Nanobody substitutions against a green algal phosphoserine phosphatase

This site on phosphoserine phosphatase from core chlorophytes poses a problem of mixed chemistry. Its helices and strands offer nonpolar side chains, while neighboring loops present charges and exposed backbone. A binder must cover the nonpolar surface without leaving polar groups buried and unpaired. All structures and binding effects described here come from prediction, not measurement.

Target sequence: MGGTVEFKEALRTRLGVMHPSRQAVDKFLADHPHRVTKGIPELVALLKARGQEVFLVSGGFRQIIHPLAESLGIPLSHVFANSILFDHDGRYAGFDESEFTCRSGGKPAAIRHIKEKYGYEEVVMVGDGATDAEARTEGAASLFIGYGGVVVRPGVAAKADWYIMDIQQMIDVLKAAPPANAQ

Starting binder, a 122-residue nanobody: QVQLQESGGGLVQAGGSLRLSCAVSGSTPGILKMDWYRQAPGKQRELVASLTINGKTNYADSVKGRFTITRDNAKNTVYLQMNSLKPEDTAVYYCHALQWRVVSSGRLGSYWGQGTQVTVSS

This is the structural model for those sequences.
């Protein structure tokens, strides 16, 4: 896939063929409860206890991501993902083209926005995919931690500053680090 | 907090070598990455070399093959070996550490040394 236009058009074509109704999305979510990677709830709880903000930046849909965010205690204002739109009859009406993640380069763009809005200078990206690795670029993520615990992707591993097989590896480093208010 | 103390700078002839040291002290657990940056007068600070928690190294294209970043865990010290020095390498060199610790406003721990001057004469 090349360029922003090609990515957005691919997304538009996929959704246009599917024509997912609100009822079909609701049924899919009811039939496929979220699975949270082992260690993620503890990692998020630890980060929050240390005053660190957690953001979810995903090429997936908010309909899928929002329940996960809520279960982890992540405010929905910290979620950047795609949105399926429906008309008042519950029929597919497109997707929200204003979302960062509907286009190529969306994850770096979302991170730059987060840094500007909240005043962060350093951001760590954690992910398992090529678009997560691509977020490590000028003005966006300062460091990319690649996760290979479900599947190892050699191209992602090669790009990662730290490639982990188990979320506990991150938890151990954080527990060893001083808390925010430590002298 | 993390304290970083650079040493080893100085004046050297073109083609010569220097080794910079960065002594790391304080609350050091959780450091994910150590870097060397440099800043020439009137220029923006640029990344020269980095070393991550997994031992992965990265170098600016301008120094590849000439500079080597290493770490001695027993001494809590990071080194930058600089060979085949050129006048263009003249700058203040800064050690930098990125720690997975939130110090204020949701920020990670980012710590800088005071810098050490490297001057390469032609």
């Amino acid at each position: 896939m090349g360029g922003t236009v090609e990515f957005k058009e691919a997304l538009r074509t996929r959704l246009g063929v599917m024509h997912p109704s609100r009822q079909a999305v609701d049924k899919f979510l009811a039939d496929h409860p979220h699975r949270v990677t082992k260690g993620i709830p503890e990692l998020v709880a630890l980060l929050k206890a240390r005053g660190q903000e957690v953001f979810l930046v995903s090429g997936g849909f908010r309909q899928i991501i929002h329940p996960l965010a809520e279960s982890l205690g992540i405010p929905l204002s910290h979620v950047f993902a795609n949105s399926i739109l429906f008309d008042h009859d519950g029929r597919y009406a497109g997707f929200d083209e204003s979302e960062f993640t509907c286009r190529s380069g969306g994850k770096p763009a979302a991170i730059r926005h987060i840094k500007e809005k909240y005043g962060y200078e350093e951001v760590v990206m954690v992910g398992d995919g090529a678009t997560d690795a691509e977020a490590r670029t000028e003005g966006a993520a300062s460091l990319f931690i690649g996760y290979g615990g479900v599947v190892v992707r050699p191209g992602v591993a090669a790009k990662a500053d730290w490639y982990i097989m188990d979320i506990q590896q991150m938890i151990d480093v954080l527990k060893a680090a001083p808390p925010a208010n430590a002298q | 907090q993390v304290q970083l103390q650079e040493s080893g700078g100085g004046l050297v002839q073109a083609g010569g070598s220097l080794r910079l040291s960065c002594a790391v002290s304080g609350s050091t657990p959780g450091i994910l990455k150590m870097d060397w940056y440099r800043q020439a007068p009137g220029k923006q600070r640029e990344l020269v070399a980095s070393l991550t928690i997994n031992g992965k190294t990265n170098y600016a294209d301008s120094v590849k093959g000439r500079f080597t970043i290493t770490r001695d865990n027993a001494k809590n010290t990071v080194y930058l070996q600089m060979n085949s020095l050129k006048p263009e390498d003249t700058a203040v060199y800064y050690c930098h550490a990125l720690q997975w610790r939130v110090v204020s406003s949701g920020r990670l721990g980012s710590y800088w040394g005071q810098g050490t001057q490297v001057t390469v004469s032609s």

Numbering is sequential along each chain and follows no antibody scheme. Substitutions are always in the binder, whose three binding loops are CDR1, CDR2 and CDR3. Each mutant is compared with the parent sequence, the best design up to that point.

1. Problem: Binder P29 in CDR1 rests against target A176. What does P29F do? Solution: It is predicted to weaken binding, and the parent stays. The mutant cannot be placed reliably on the target. Proline restricts the backbone, so the loop may need that stiffness or lack room for a benzyl group.

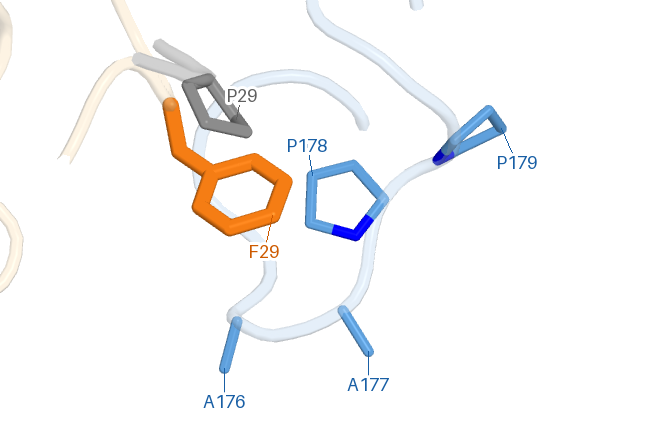
P29F beside target A176, A177, P178 and P179, with the old side chain gray, the new one orange and target residues blue. Only one of the repeated predictions is pictured each time, with dashes for its possible hydrogen bonds; only those that persist from model to model count as bonds in the text.

2. Problem: In CDR3, binder G106 grazes target G51 and Y120, and binder R107 lies against Y120. How does G106L/R107I fare? Solution: The pair is predicted to be damaging and is dropped. No dependable binding geometry emerges. Two branched, nonpolar side chains may suit this polar rim poorly, but neither can be blamed alone.

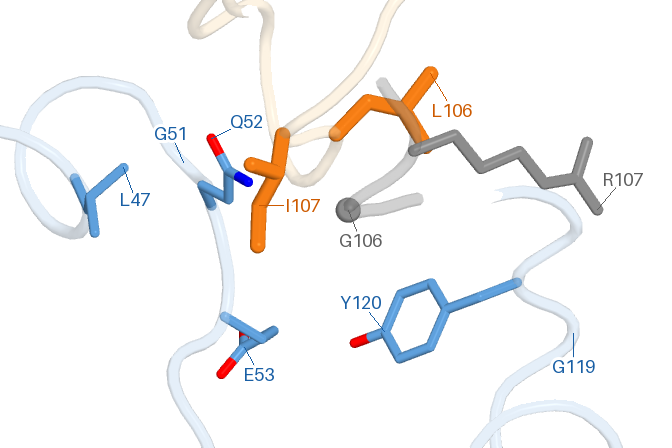
G106L/R107I laid onto the parent pose, near target G51, Q52, G119 and Y120.

3. Problem: Binder I53 in CDR2 contacts target W162. What follows from I53W? Solution: The modelled interface deteriorates, so I53 stays. The mutant's position on the target is uncertain. Two tryptophans can stack, but the space here may be too tight for a second indole ring.

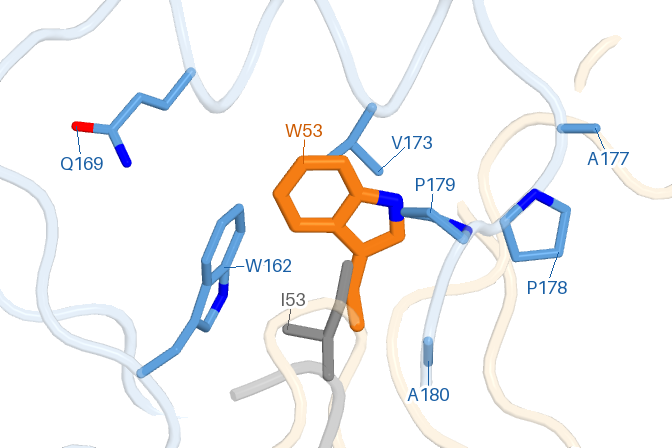
I53W with target W162, Q169 and V173.

4. Problem: Binder S105 in CDR3 only brushes target Y120. What is the effect of S105R? Solution: It is predicted to be advantageous and enters the parent sequence. R105 makes no lasting target contact, but neighboring binder G106 gains a backbone-to-backbone hydrogen bond with target E121. Any benefit seems indirect, perhaps through loop shape.

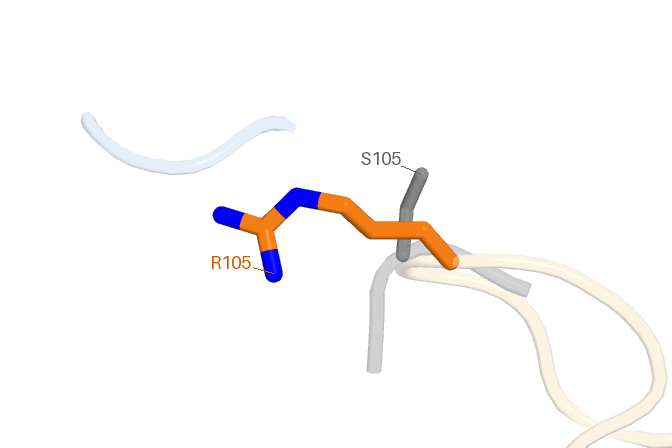
S105R, with no target residue close enough to be drawn.

5. Problem: Binder L108 in CDR3 sits against target E122. How does L108H compare? Solution: It is predicted to weaken binding greatly and is discarded. No reliable complex is obtained. Histidine might seem a natural partner for glutamate, but leucine probably covers the nonpolar stem of that side chain in a way a polar ring cannot.

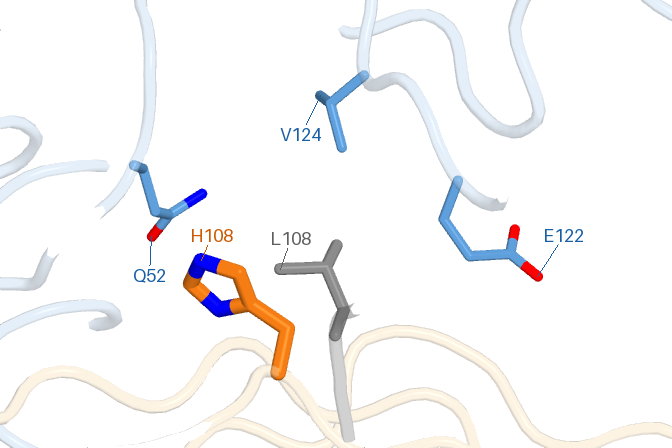
L108H laid onto the parent pose, near target Q52, E122 and V124.

6. Problem: Binder R107 now lies along target E121 and forms a salt bridge with it. What does R107N do? Solution: The modelled interface deteriorates, and R107 is kept. N107 touches target Q52 instead. Binder K56 also loses its hydrogen bond to target A158, binder Q99 leaves target P178, and binder W100 leaves target L47. A long, positive side chain may help seat the binder beside this acidic loop.

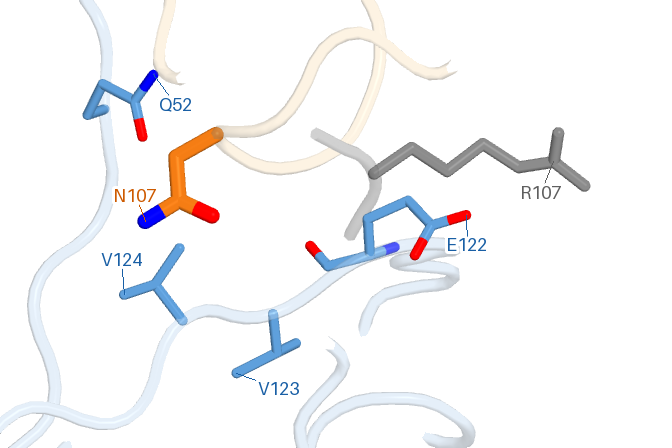
R107N with target Q52, E122, V123 and V124, the parent laid onto the mutant pose.

7. Problem: Binder V102 in CDR3 contacts target G51 and Q52. What happens with V102S? Solution: It is predicted to strengthen binding and is carried forward. S102 hydrogen-bonds to the backbone of target R50 and touches R50, Q52 and A180, while binder R107 bonds to the backbone of target G119. Binder L32 loses contact with target L143, and the bond from binder G106 to target E121 lapses. A small hydroxyl group probably suits the exposed backbone at this helix end better than valine's methyl groups do.

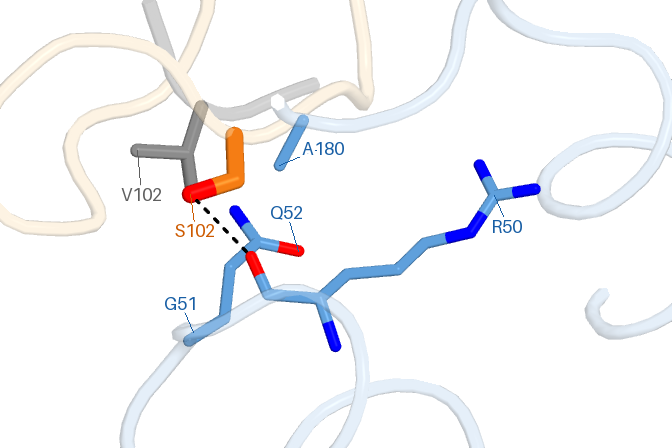
V102S with target R50, G51, Q52 and A180.

8. Problem: Binder I53 touches target W162 and V173, while binder R105 grazes target Y120. How does I53S/R105F fare? Solution: The pair is predicted to be severely damaging, leaving the parent unchanged. The mutant finds no trustworthy placement. Serine would remove nonpolar cover from W162 and V173, and phenylalanine may be left exposed, but their effects cannot be separated.

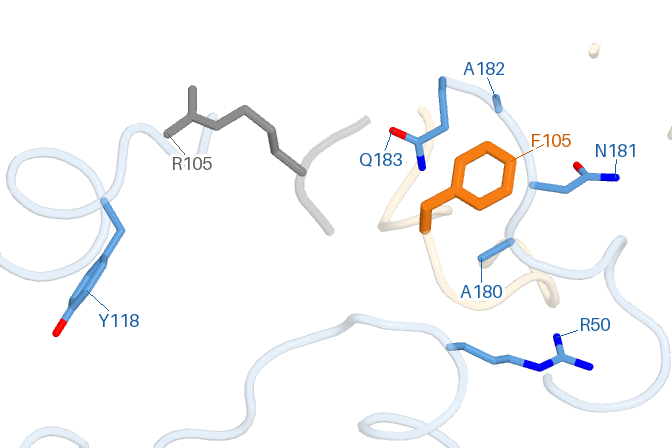
R105F from I53S/R105F, laid onto the parent pose, near target R50, Y118 and A180 through Q183.

9. Problem: Binder N58 in CDR2 makes only glancing contact with target D161. What does N58R bring? Solution: It is predicted to be tolerated, with no clear gain, and is not adopted here. R58 lies against target R136, bringing two positive charges together, and binder W100 loses contact with target I145. Added contact and repulsion may roughly cancel.

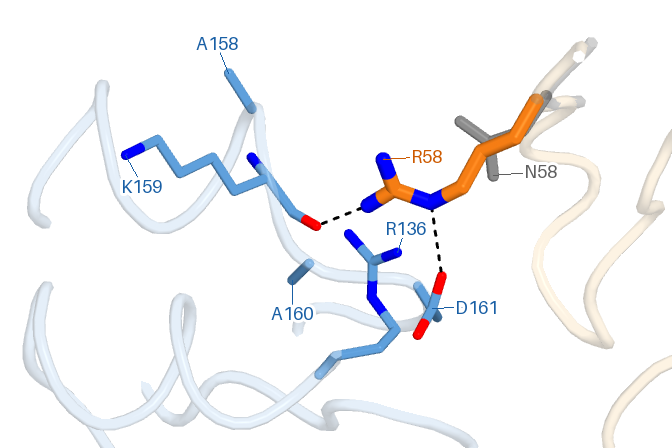
N58R with target R136, K159 and D161.

10. Problem: Binder K56 in CDR2 hydrogen-bonds to the backbone of target A158 and A160. Binder W100 in CDR3 nestles among target L47, I145, M170 and L174. What comes of K56R/W100F? Solution: The modelled interface deteriorates sharply, and both original residues stay. R56 keeps the A158 bond but not the A160 bond. F100 reaches target V124 and V173 but leaves L47, and binder S27, I53 and L98 each lose a contact. The smaller ring may fill the nonpolar pocket less well, though the change at 56 could also contribute.

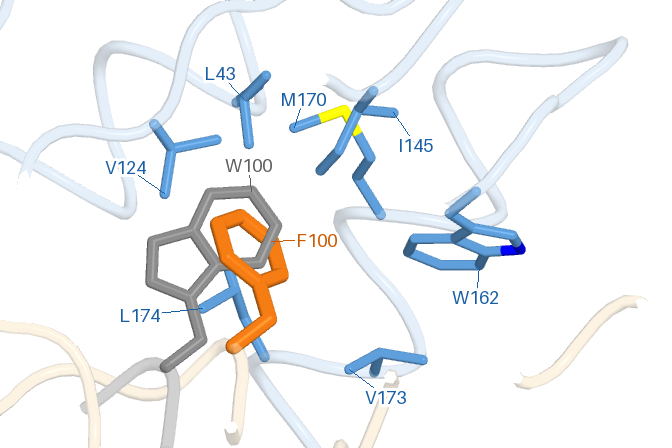
W100F from K56R/W100F, among target V124, I145, M170, V173 and L174.

11. Problem: Binder G106 lightly touches target G51 and Q52. What is the result of G106K? Solution: It is predicted to weaken binding and is set aside. K106 meets target G119 and Y120 and forms a backbone hydrogen bond with target E121. Other contacts shift, with binder I53 leaving target V173, binder L98 leaving target E122, and binder R101 trading target P178 for A177. Glycine may allow a loop shape that larger residues disturb, which would also fit mutant 2.

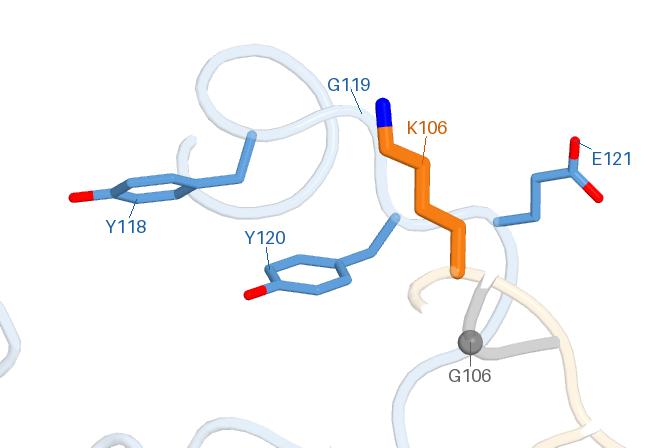
G106K with target Y118, G119, Y120 and E121, the parent laid onto the mutant pose.

12. Problem: Binder G30 in CDR1 just reaches target V173 and A177. How does G30A fare? Solution: The substitution is predicted to be damaging, so glycine remains. A30 makes fuller contact with both target residues, which does not explain the result. The loop may need a backbone conformation that glycine adopts more easily.

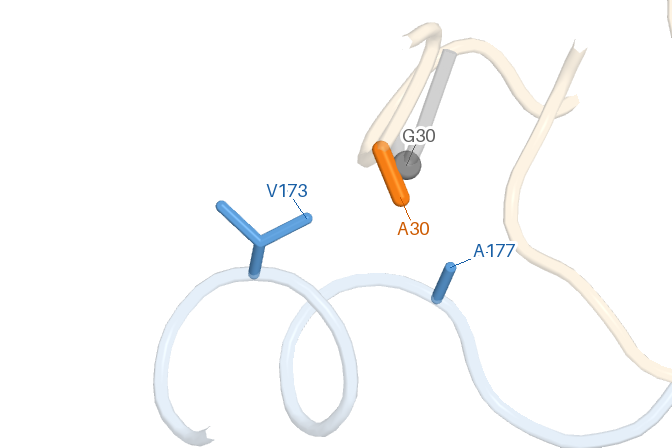
G30A with target V173 and A177.

13. Problem: Binder S27 in CDR1 contacts target P178, and binder R107 hydrogen-bonds to the backbone of target G119. What does S27R/R107K do? Solution: The modelled interface improves, and both substitutions join the parent sequence. R27 still rests on P178, whereas K107 only skims target G119 and Y120. Binder S102 moves its hydrogen bond from the backbone of target R50 to that of G51. Lysine preserves the positive charge near the acidic loop, but the contacts do not reveal which substitution helps.

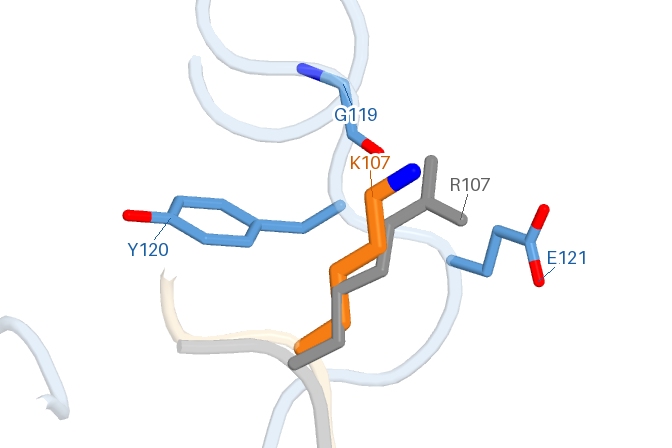
R107K from S27R/R107K, with target G119, Y120 and E121.

14. Problem: Binder I53 lies against target W162 and V173, and binder N58 brushes target R136 and D161. What follows from I53M/N58V? Solution: The pair is predicted to weaken binding markedly and is rejected. M53 keeps W162 and bonds backbone-to-backbone with D161 but loses V173, while V58 has no stable partner. Binder N54 gains hydrogen bonds to the backbone of target A157 and Y163, but binder K56 loses its own to target A158 and A160. CDR2 appears to settle differently, and either substitution could be responsible.

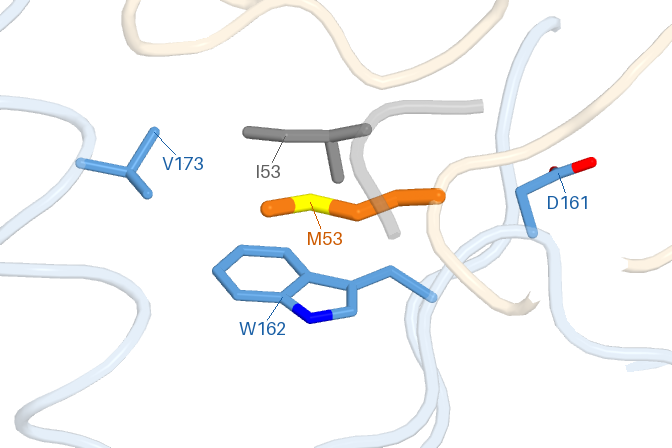
I53M from I53M/N58V, with target D161, W162 and V173.

15. Problem: In CDR2, binder N54 contacts target W162, and binder N58 grazes target R136 and D161. How does N54G/N58R compare? Solution: The pair is predicted to be advantageous, and both are carried forward. G54 forms a backbone-to-backbone hydrogen bond with D161. R58 still lies against R136 but also makes a salt bridge with D161 and bonds to the backbone of target K159. Binder K56 gains contact with D161 and loses its bond to target A160, while binder L32 leaves W162. Since N58R alone made little difference in an earlier parent, glycine may let the loop bring arginine into position, though N54G is untested alone.

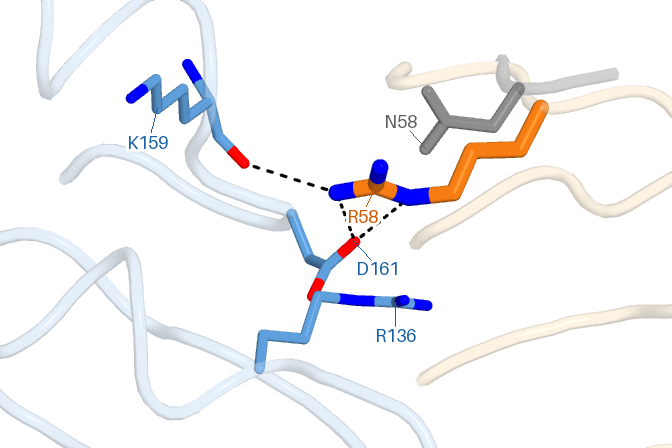
N58R from N54G/N58R, with target R136, K159 and D161.

16. Problem: Binder R105 has no persistent target contact. What does the reversal R105S do? Solution: It is predicted to be tolerated, offering no clear advantage, so R105 stays. S105 only brushes target Y120. The benefit seen in mutant 4 apparently depends on the surrounding sequence, and arginine is not essential here.

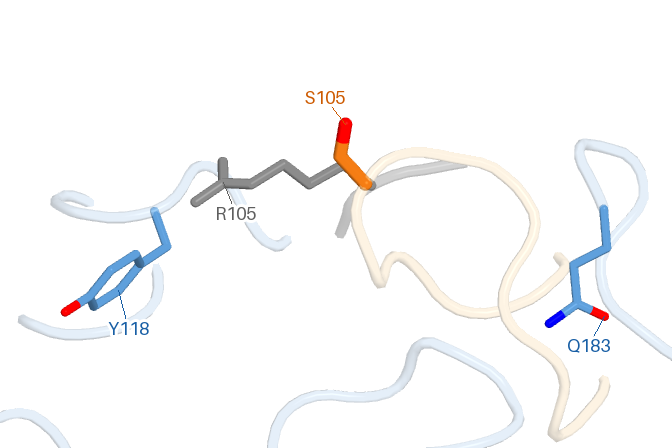
R105S with target Y118 and Q183.

17. Problem: Binder G54 bonds to the backbone of target D161. Binder R101 in CDR3 contacts target P178 and hydrogen-bonds to N181 and the backbone of P179. What is the effect of G54K/R101K? Solution: The modelled interface deteriorates badly, and the parent is retained. K54 touches target W162 but loses the D161 bond. K101 keeps P178 and bonds through its backbone to target Q52, but gives up P179 and N181. Lysine may lack both glycine's backbone freedom and arginine's broad hydrogen-bonding head, though neither loss is isolated.

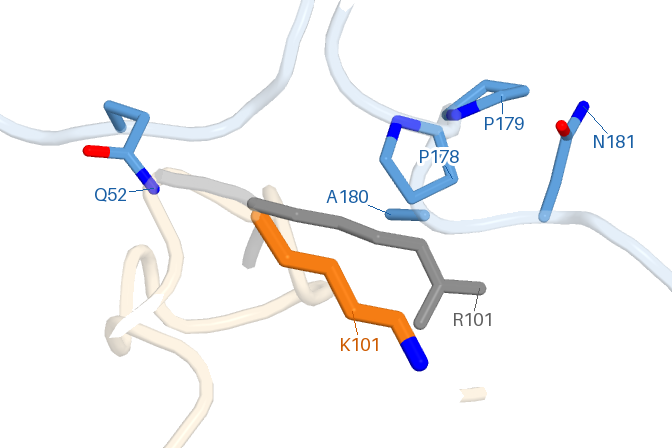
R101K from G54K/R101K, with target Q52 and P178 through N181.

The best design overall is mutant 15, carrying S27R/N54G/N58R/V102S/S105R/R107K. Its interface is modelled with confidence, and it is predicted to bind far better than the starting nanobody.

Final sequence: QVQLQESGGGLVQAGGSLRLSCAVSGRTPGILKMDWYRQAPGKQRELVASLTIGGKTRYADSVKGRFTITRDNAKNTVYLQMNSLKPEDTAVYYCHALQWRSVSRGKLGSYWGQGTQVTVSS

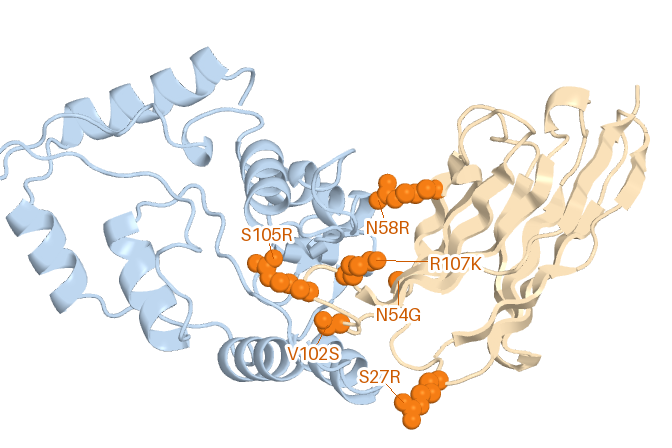
The whole final complex, with the target pale blue, the binder pale orange and side chains that differ from the start as orange spheres.

The predictions favor a nonpolar core with well-placed polar groups around it. Binder W100 supplies a large aromatic ring for target L47, I145, M170 and L174. Binder I53 covers target W162 and V173 with a medium, branched side chain, and binder L108 lays a nonpolar one against target E122. Along the target's C-terminal stretch, the predictions favor keeping binder P29 against A176 and binder R101 along P178 to N181.

At the rim, they favor a small hydroxyl group at binder position 102 near target G51, and a long, positive side chain at 107 near target E121. Around target D161, they favor binder G54 together with R58, alongside the existing T52 and K56. Binder position 105 accepts serine or arginine in the final setting.

The predictions argue against enlarging binder G30 or G106, placing aromatic bulk at 29 or 53, putting histidine at 108, or using a short, neutral residue at 107. Support for W100 and R101 is less direct, because each is replaced only as part of a pair.